The target was 8-oxo-dGTP diphosphatase from Actinomycetes.

Target sequence: MVGAAIVLDGRVLACARTHPPGAAGKWEFPGGKVESGETETDALIRECREELGVAITVGDRVGPDQPLGHGRSVLRVYLAGLLGPAQPTALEHSALRWLAADELDQVTWLPADRPIVAELRPLLHAGSRRHDG

Starting binder sequence: MKEVKFKVNLYVKIKGKIYLVKTLNVYIPKDYYDKLERAKKQKISKEKRKEFYKEFRRAISSLASLIINKVRKKYKNFKNPKFFFRVKPQ

Computed backbone of the complex, before any changes:
Amino acid sequence: MVGAAIVLDGRVLACARTHPPGAAGKWEFPGGKVESGETETDALIRECREELGVAITVGDRVGPDQPLGHGRSVLRVYLAGLLGPAQPTALEHSALRWLAADELDQVTWLPADRPIVAELRPLLHAGSRRHDG
Amino acid sequence: MKEVKFKVNLYVKIKGKIYLVKTLNVYIPKDYYDKLERAKKQKISKEKRKEFYKEFRRAISSLASLIINKVRKKYKNFKNPKFFFRVKPQ
Repeated sequence: MVGAAIVLDGRVLACARTHPPGAAGKWEFPGGKVESGETETDALIRECREELGVAITVGDRVGPDQPLGHGRSVLRVYLAGLLGPAQPTALEHSALRWLAADELDQVTWLPADRPIVAELRPLLHAGSRRHDG
Repeated sequence: MKEVKFKVNLYVKIKGKIYLVKTLNVYIPKDYYDKLERAKKQKISKEKRKEFYKEFRRAISSLASLIINKVRKKYKNFKNPKFFFRVKPQ
């Protein structure tokens, strides 16, 4: 399992799950399963196109490997940049948010994502003037 | 091939001297790379070529800025460190 921490202007993109019922309304990094014949970076590029309608650059890992399914699989998250002018569209998620460092706690993250969010926080910028009210 | 790998060198300049901070591996979609290569080789408008390179550099800059933020404290005792990156040729 791979996820993309897509960053723009010091903010990261968070995506709200629609299903299953236990995950609905909780937030994650976009991504999915690595398919046969794919590298992890190929899978991220494909998943972001399918889920958000955008192209990405894929960079370094961020955060620890997170065990999933009682240790049967692992979540790995990569930093990513947004390529091109297209804005992310919620094609499979119920909502999208660009979060600054001090905004990360405004959403409820899935448990596996929380240690990765903790490592992201010191890398991100504080809330922008657009959000200072 | 579904992706293309680039190497990006992140540097810091201090008192006129340049130091390598980190080399990044950055992956982009193959179809995006092919568009960039066509823009370099074909007679398309200069404005369109500038737009493609601006988008590419913006995405890399977003990644580099996080690394700079992570490492900035290592250089806090130097006056006016200036960070920049270079994309290595394919």

All structures and binding outcomes described here were computed, not measured.

## Round 1

E3R, L24V and R58V together were predicted to impair recognition of the target, so the starting design remained the reference. Binder Arg3 traded hydrogen bonds for a salt bridge with target Asp42, Val24 met target Asp60, and Val58 made no steady contact. The lost hydrogen bonds may have mattered, but no mutation was isolated.

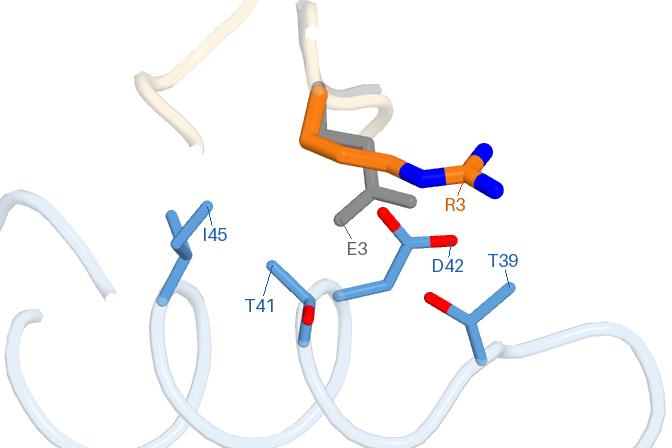
E3R beside target Thr39, Thr41, Asp42 and Ile45, with the old side chain gray, the new one orange and target residues blue. Each close-up shows one of several predicted models, with close polar atoms joined by dashes; the discussion ignores those that don't recur across predictions.

## Round 2

E3T with S62N seemed to enhance predicted affinity, and both were carried forward. Binder Thr3 removed a negative charge beside target Asp42, hydrogen-bonded to that residue and Thr41, and reached Ile45. On the binder's second helix, Asn62 added contact with target Leu8 and a hydrogen bond to the Asp9 backbone. Either change could have helped.

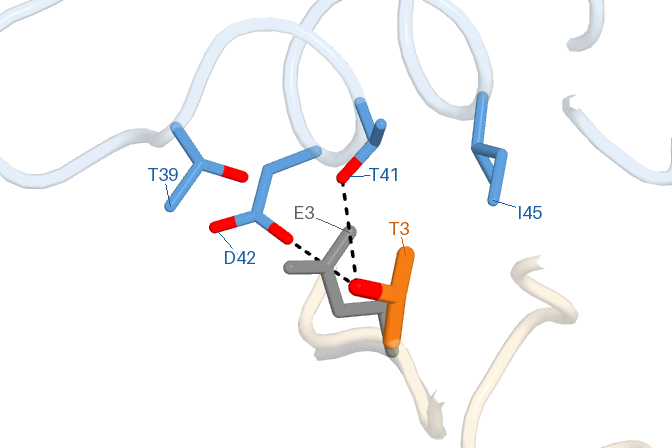
E3T beside target Thr39, Thr41, Asp42 and Ile45.

## Round 3

If L24F were made, the prediction indicated, binding would probably improve, and it joined the reference. The contacts did not explain why. Like leucine, Phe24 on the binder's second strand only grazed target Asp60, while binder Ala59 gained contact with target Gly81 and binder Thr3 lost its hydrogen bonds.

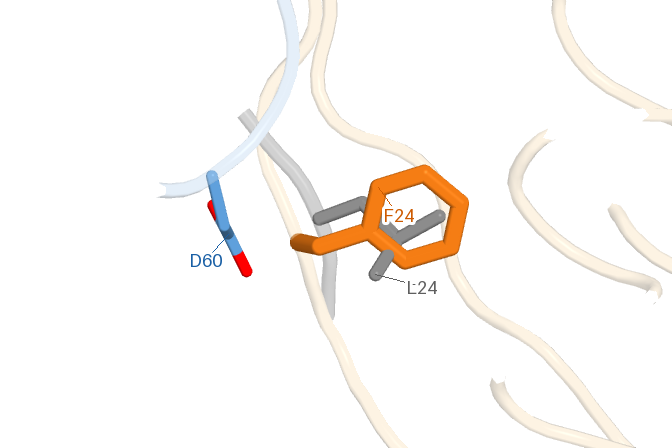
L24F beside target Asp60.

## Round 4

With K22D, D31R and R58Y, predicted binding ranked alongside the reference, which was retained. Arg31 replaced the binder's salt bridge to target Arg49 with a like-charge pairing, and Asp22 made no steady contact. Binder Tyr58 lay against target Leu8 and hydrogen-bonded to Asp9, possibly compensating.

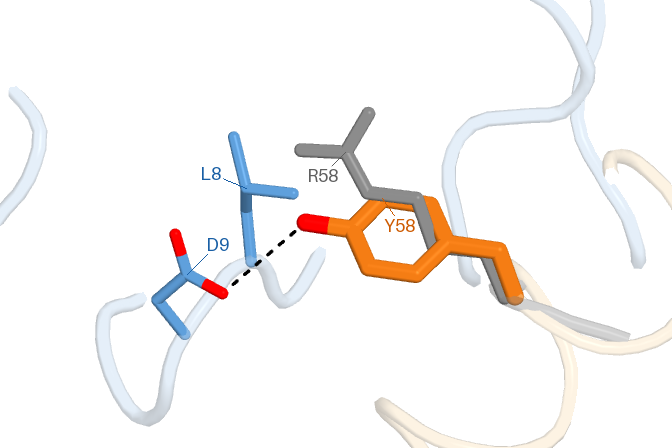
R58Y beside target Leu8 and Asp9.

## Round 5

The K2L and Y27W mutant was computationally classified as affinity-neutral and set aside. Binder Leu2 settled against target Asp42, and Trp27 added contact with target Val58. The backbone hydrogen bond between binder position 27 and Val58, which needs no side-chain atoms, persisted.

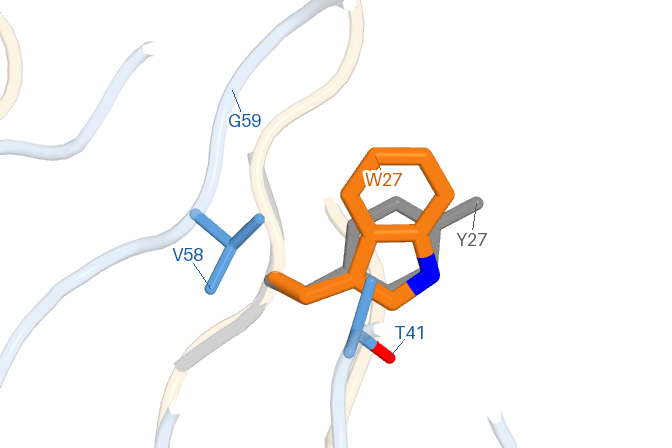
Y27W beside target Thr41, Val58 and Gly59.

## Round 6

A59L, L63M and K70L were predicted to make recognition deteriorate sharply and were discarded. Binder positions 59 and 63 both lost target Gly81, and binder Asn62 lost its hold on target Leu8 and Asp9, although Leu70 gained target Pro122. Larger or longer side chains at 59 and 63 may have displaced the helix from the target's strands.

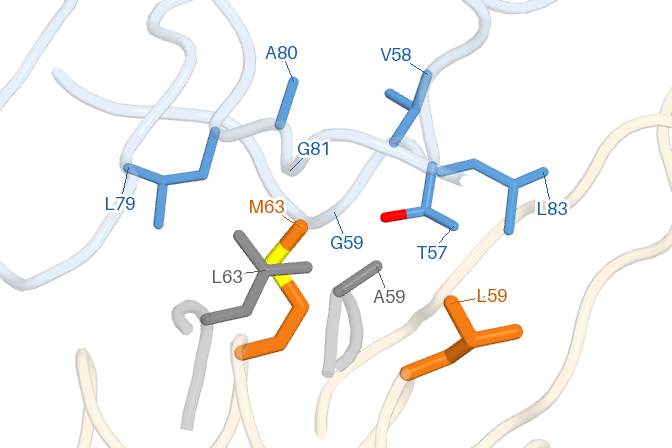
L63M and A59L beside target Thr57, Leu79, Ala80, Gly81 and Leu83.

## Round 7

L66F seemed to diminish predicted affinity greatly and was rejected. The ring kept leucine's contacts with target Val7, Leu79, Leu123 and Leu124 and added Leu120, but binder Asn69 lost hydrogen bonds to the backbone of target Pro122 and Leu124. This hydrophobic patch probably could not accommodate the ring without shifting the binder's helix.

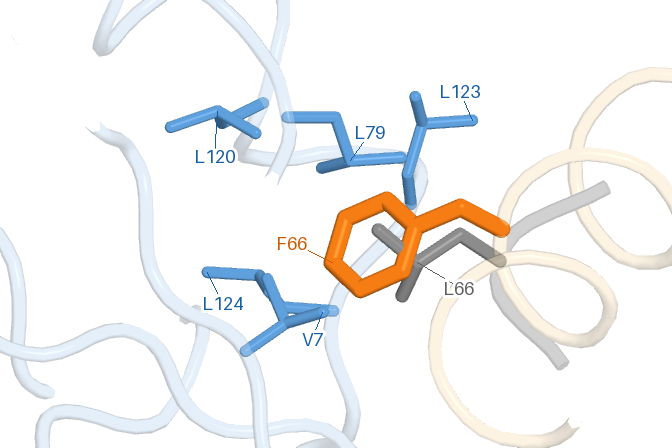
L66F among target Val7, Leu79, Leu120, Leu123 and Leu124.

## Round 8

If Y27T, N62I and L63W were made, binding would be expected to suffer severely, so none was kept. The binder could not be reliably placed on the target, leaving its contacts unknown. Isoleucine cannot supply the side-chain hydrogen bond of binder Asn62, and tryptophan may have been too bulky against target Leu79, Ala80 and Gly81.

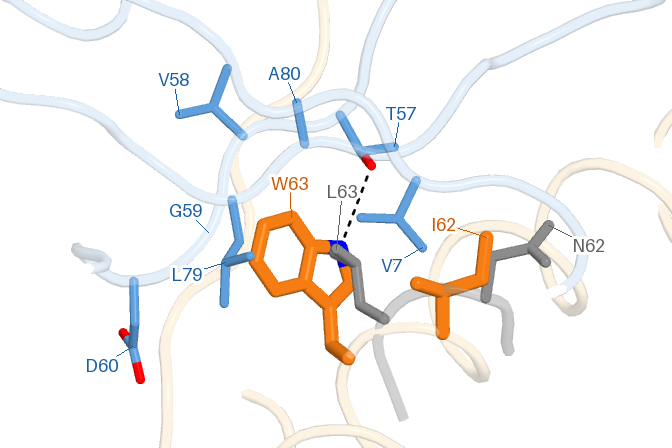
L63W and N62I with target Val7, Thr57, Leu79 and Ala80.

## Round 9

With A59S, L63I and L66V, the binder ranked above the reference in predicted binding and replaced it. Binder Ser59 hydrogen-bonded to target Thr57, which Ile63 now also touched. Binder Val66 kept target Val7, Leu79 and Leu123 but released Leu124. Compact side chains plausibly seated the helix better. Binder Asn69 lost the same hydrogen bonds as with L66F, suggesting that their loss alone did not explain that earlier result.

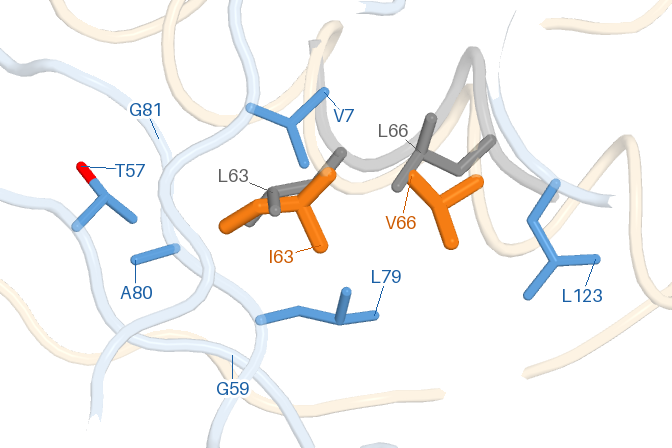
L63I and L66V beside target Val7, Thr57, Leu79 and Leu123.

## Round 10

The F56L and F78Y mutant was classified as neutral for predicted affinity and was not adopted. Binder Leu56 covered target Leu83 as phenylalanine had, suggesting that the ring was dispensable. Binder loop position 78 made no steady contact with either side chain.

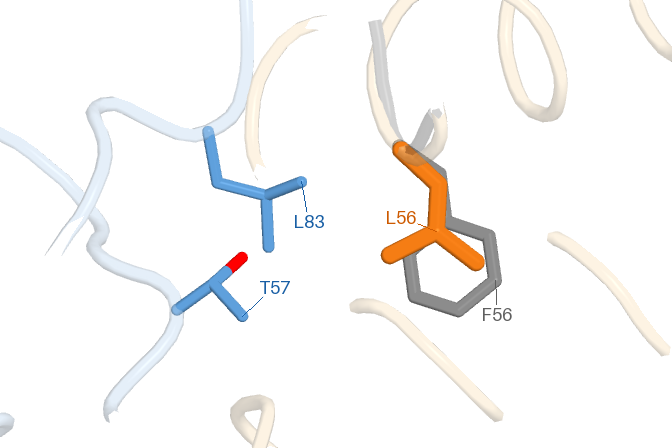
F56L beside target Thr57 and Leu83.

## Round 11

Recognition was predicted to continue unaltered under Y32F and N62Q, and the reference stood. Binder Phe32 still met target Leu83. Binder Gln62 kept the hydrogen bond to the backbone of target Asp9 and added one to its side chain, without evident benefit.

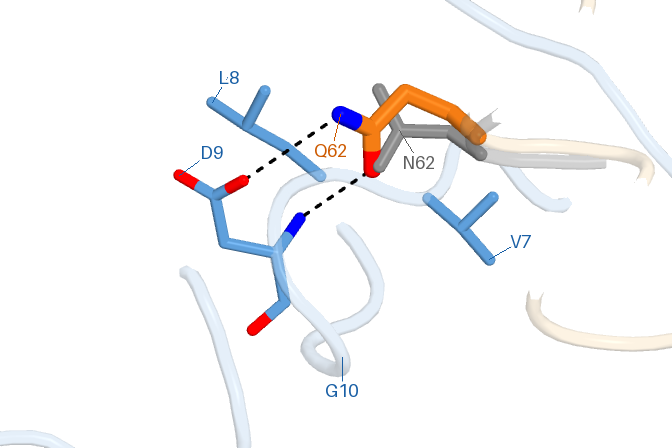
N62Q beside target Val7, Leu8, Asp9 and Gly10.

## Round 12

N9D seemed to leave predicted affinity intact and was not kept. Neither asparagine nor aspartate at this site on the binder's first strand steadily touched the target.

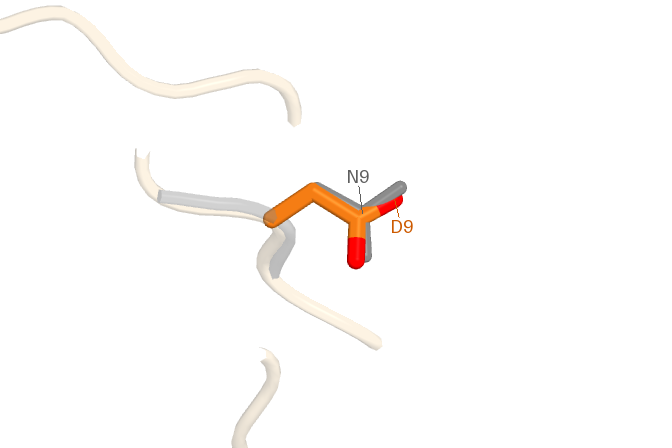
N9D, with no target residue near enough to draw.

## Round 13

If V26F, S59M and I67M were made, modelled binding would probably be badly compromised, so they were dropped. Binder Met59 lost the hydrogen bond to target Thr57 and the contact with Gly81, while binder Phe26 and Ile63 loosened from Thr57. Crowding there may have outweighed the gains, which included binder Met67 reaching target Leu79.

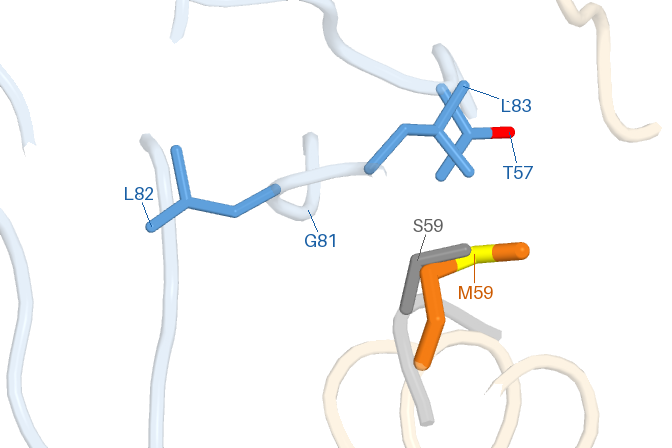
S59M beside target Thr57, Gly81, Leu82 and Leu83.

## Round 14

With V21A and Y32F, the binder was predicted to rank level with the reference, which stayed. Binder position 21 had no steady contact before or after. Phe32 again rested on target Leu83, implying that the tyrosine hydroxyl contributed little.

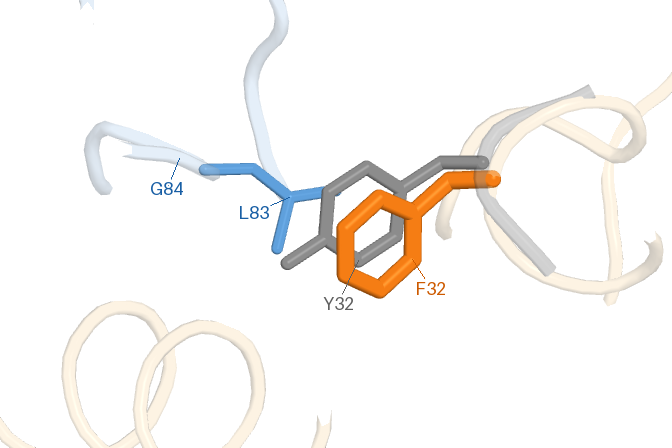
Y32F beside target Leu83 and Gly84.

## Round 15

The computed classification for E55R, F56L and V66P was affinity-neutral, and none was retained. Binder Arg55 extended from target Gly84 to Pro85, and Leu56 kept target Leu83. Although proline often disturbs helices, binder Pro66 preserved valine's contacts with target Val7, Leu79 and Leu123, consistent with a site suited to compact nonpolar residues.

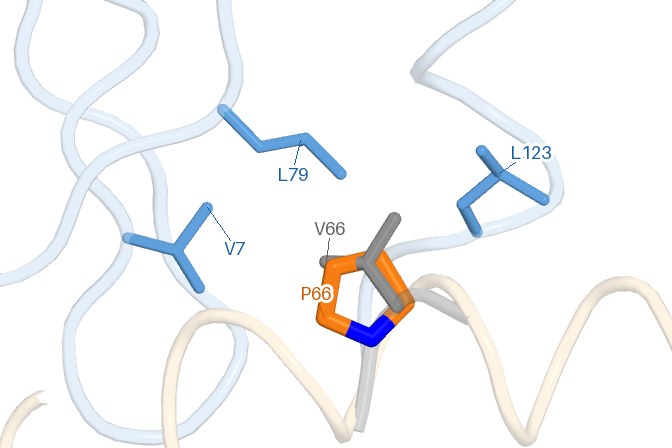
V66P beside target Val7, Leu79 and Leu123.

## Round 16

M1I and Y27R were expected to leave recognition unaltered and were not carried forward. Binder Ile1 stayed on target Ile45 while exchanging Arg49 for Arg46. Binder Arg27 maintained both the contact with target Thr41 and the backbone hydrogen bond to Val58.

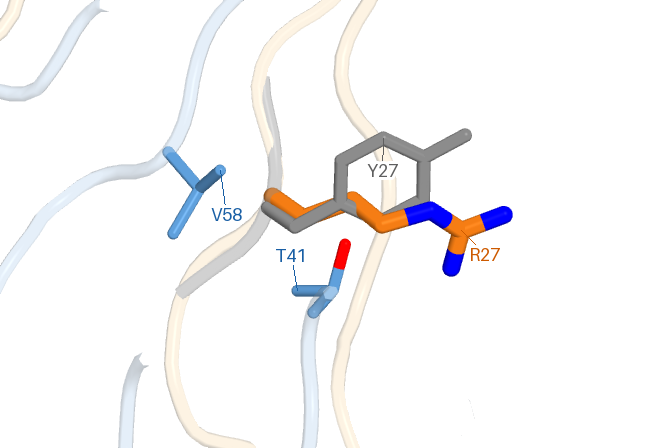
Y27R beside target Thr41 and Val58.

## Round 17

E51R appeared to preserve modelled affinity, leaving the reference in place. This charge reversal on the binder's second helix neither made nor broke a steady target contact.

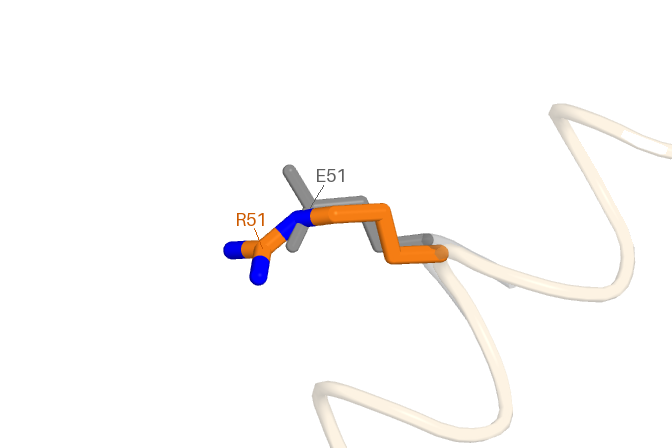
E51R, with no target residue near enough to draw.

## Round 18

If T3D, I63V and K70R were made, predicted binding would probably be untouched, and they were set aside. Binder Asp3 gained hydrogen bonds but put a like charge beside target Asp42. The shorter Val63 lost target Thr57 and Gly81, and binder Arg70 left target Leu123 to hydrogen-bond with the Arg61 backbone. Gains and losses may have cancelled.

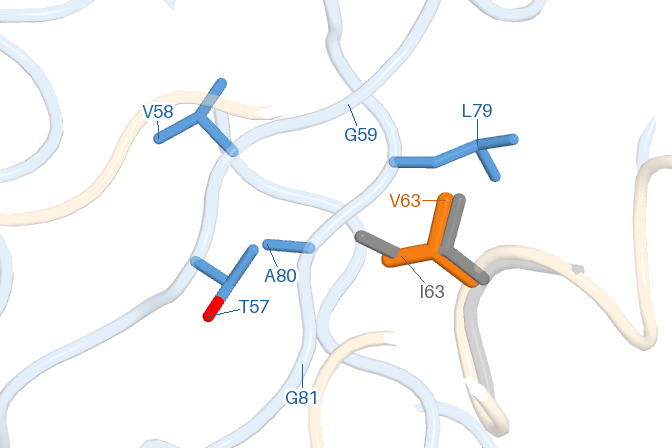
I63V beside target Thr57, Leu79, Ala80 and Gly81.

## Round 19

The M1S, I28V and S65N mutant was predicted to be affinity-neutral and was not adopted. Binder Ser1 gave up target Ile45 and Arg49, Val28 only brushed target Thr57 and Leu83, and Asn65 lost a marginal contact with target Val7. These contacts were apparently dispensable, or offset by new hydrogen bonds from binder Lys2 and Ser59.

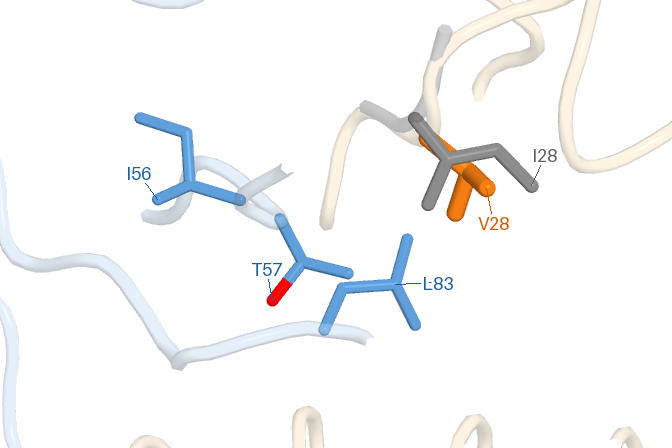
I28V beside target Ile56, Thr57 and Leu83.

## Final design and target preferences

The best design came from round 9 and carried E3T, L24F, A59S, S62N, L63I and L66V. Its predicted binding was far better than that of the starting design, and its interface was modelled with confidence.

Final binder sequence: MKTVKFKVNLYVKIKGKIYLVKTFNVYIPKDYYDKLERAKKQKISKEKRKEFYKEFRRSISNIASVIINKVRKKYKNFKNPKFFFRVKPQ

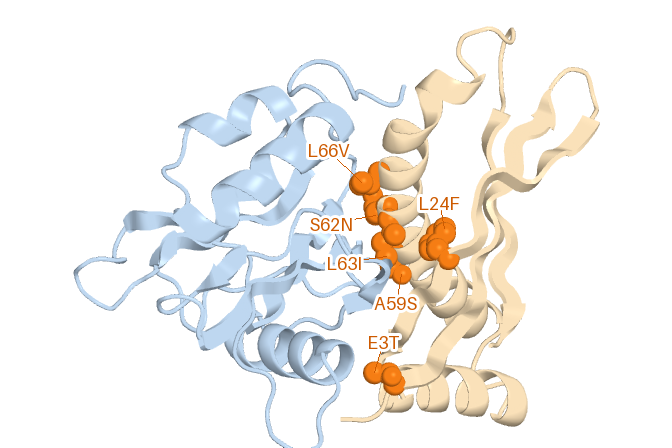
The final complex, with the target pale blue, the binder pale orange and side chains that differ from the start as orange spheres.

The predictions favored a binder helix presenting compact side chains to a largely hydrophobic target surface. This meant a small residue at 59, such as serine bonding to target Thr57; an aliphatic one at 63, such as isoleucine, over target Leu79 to Gly81; and a modest nonpolar one at 66, against target Val7, Leu79 and Leu123. An amide at binder position 62 suited the backbone of target Asp9. These preferences were mostly inferred from combined mutations.

Around that helix, the favored design paired the backbone of position 27 with target Val58, covered target Leu83 with hydrophobic residues including 32 and 56, set Thr3 against target Thr41 and Ile45, and placed Asp31 opposite target Arg49. Binder Phe24 was favored for reasons the contacts did not reveal.

The predictions chiefly argued against bulk on the helix's contact face: phenylalanine at 66 on its own and, in combinations, leucine or methionine at 59 and methionine or tryptophan at 63. Extra peripheral contacts and charge changes away from the interface brought no clear predicted gain.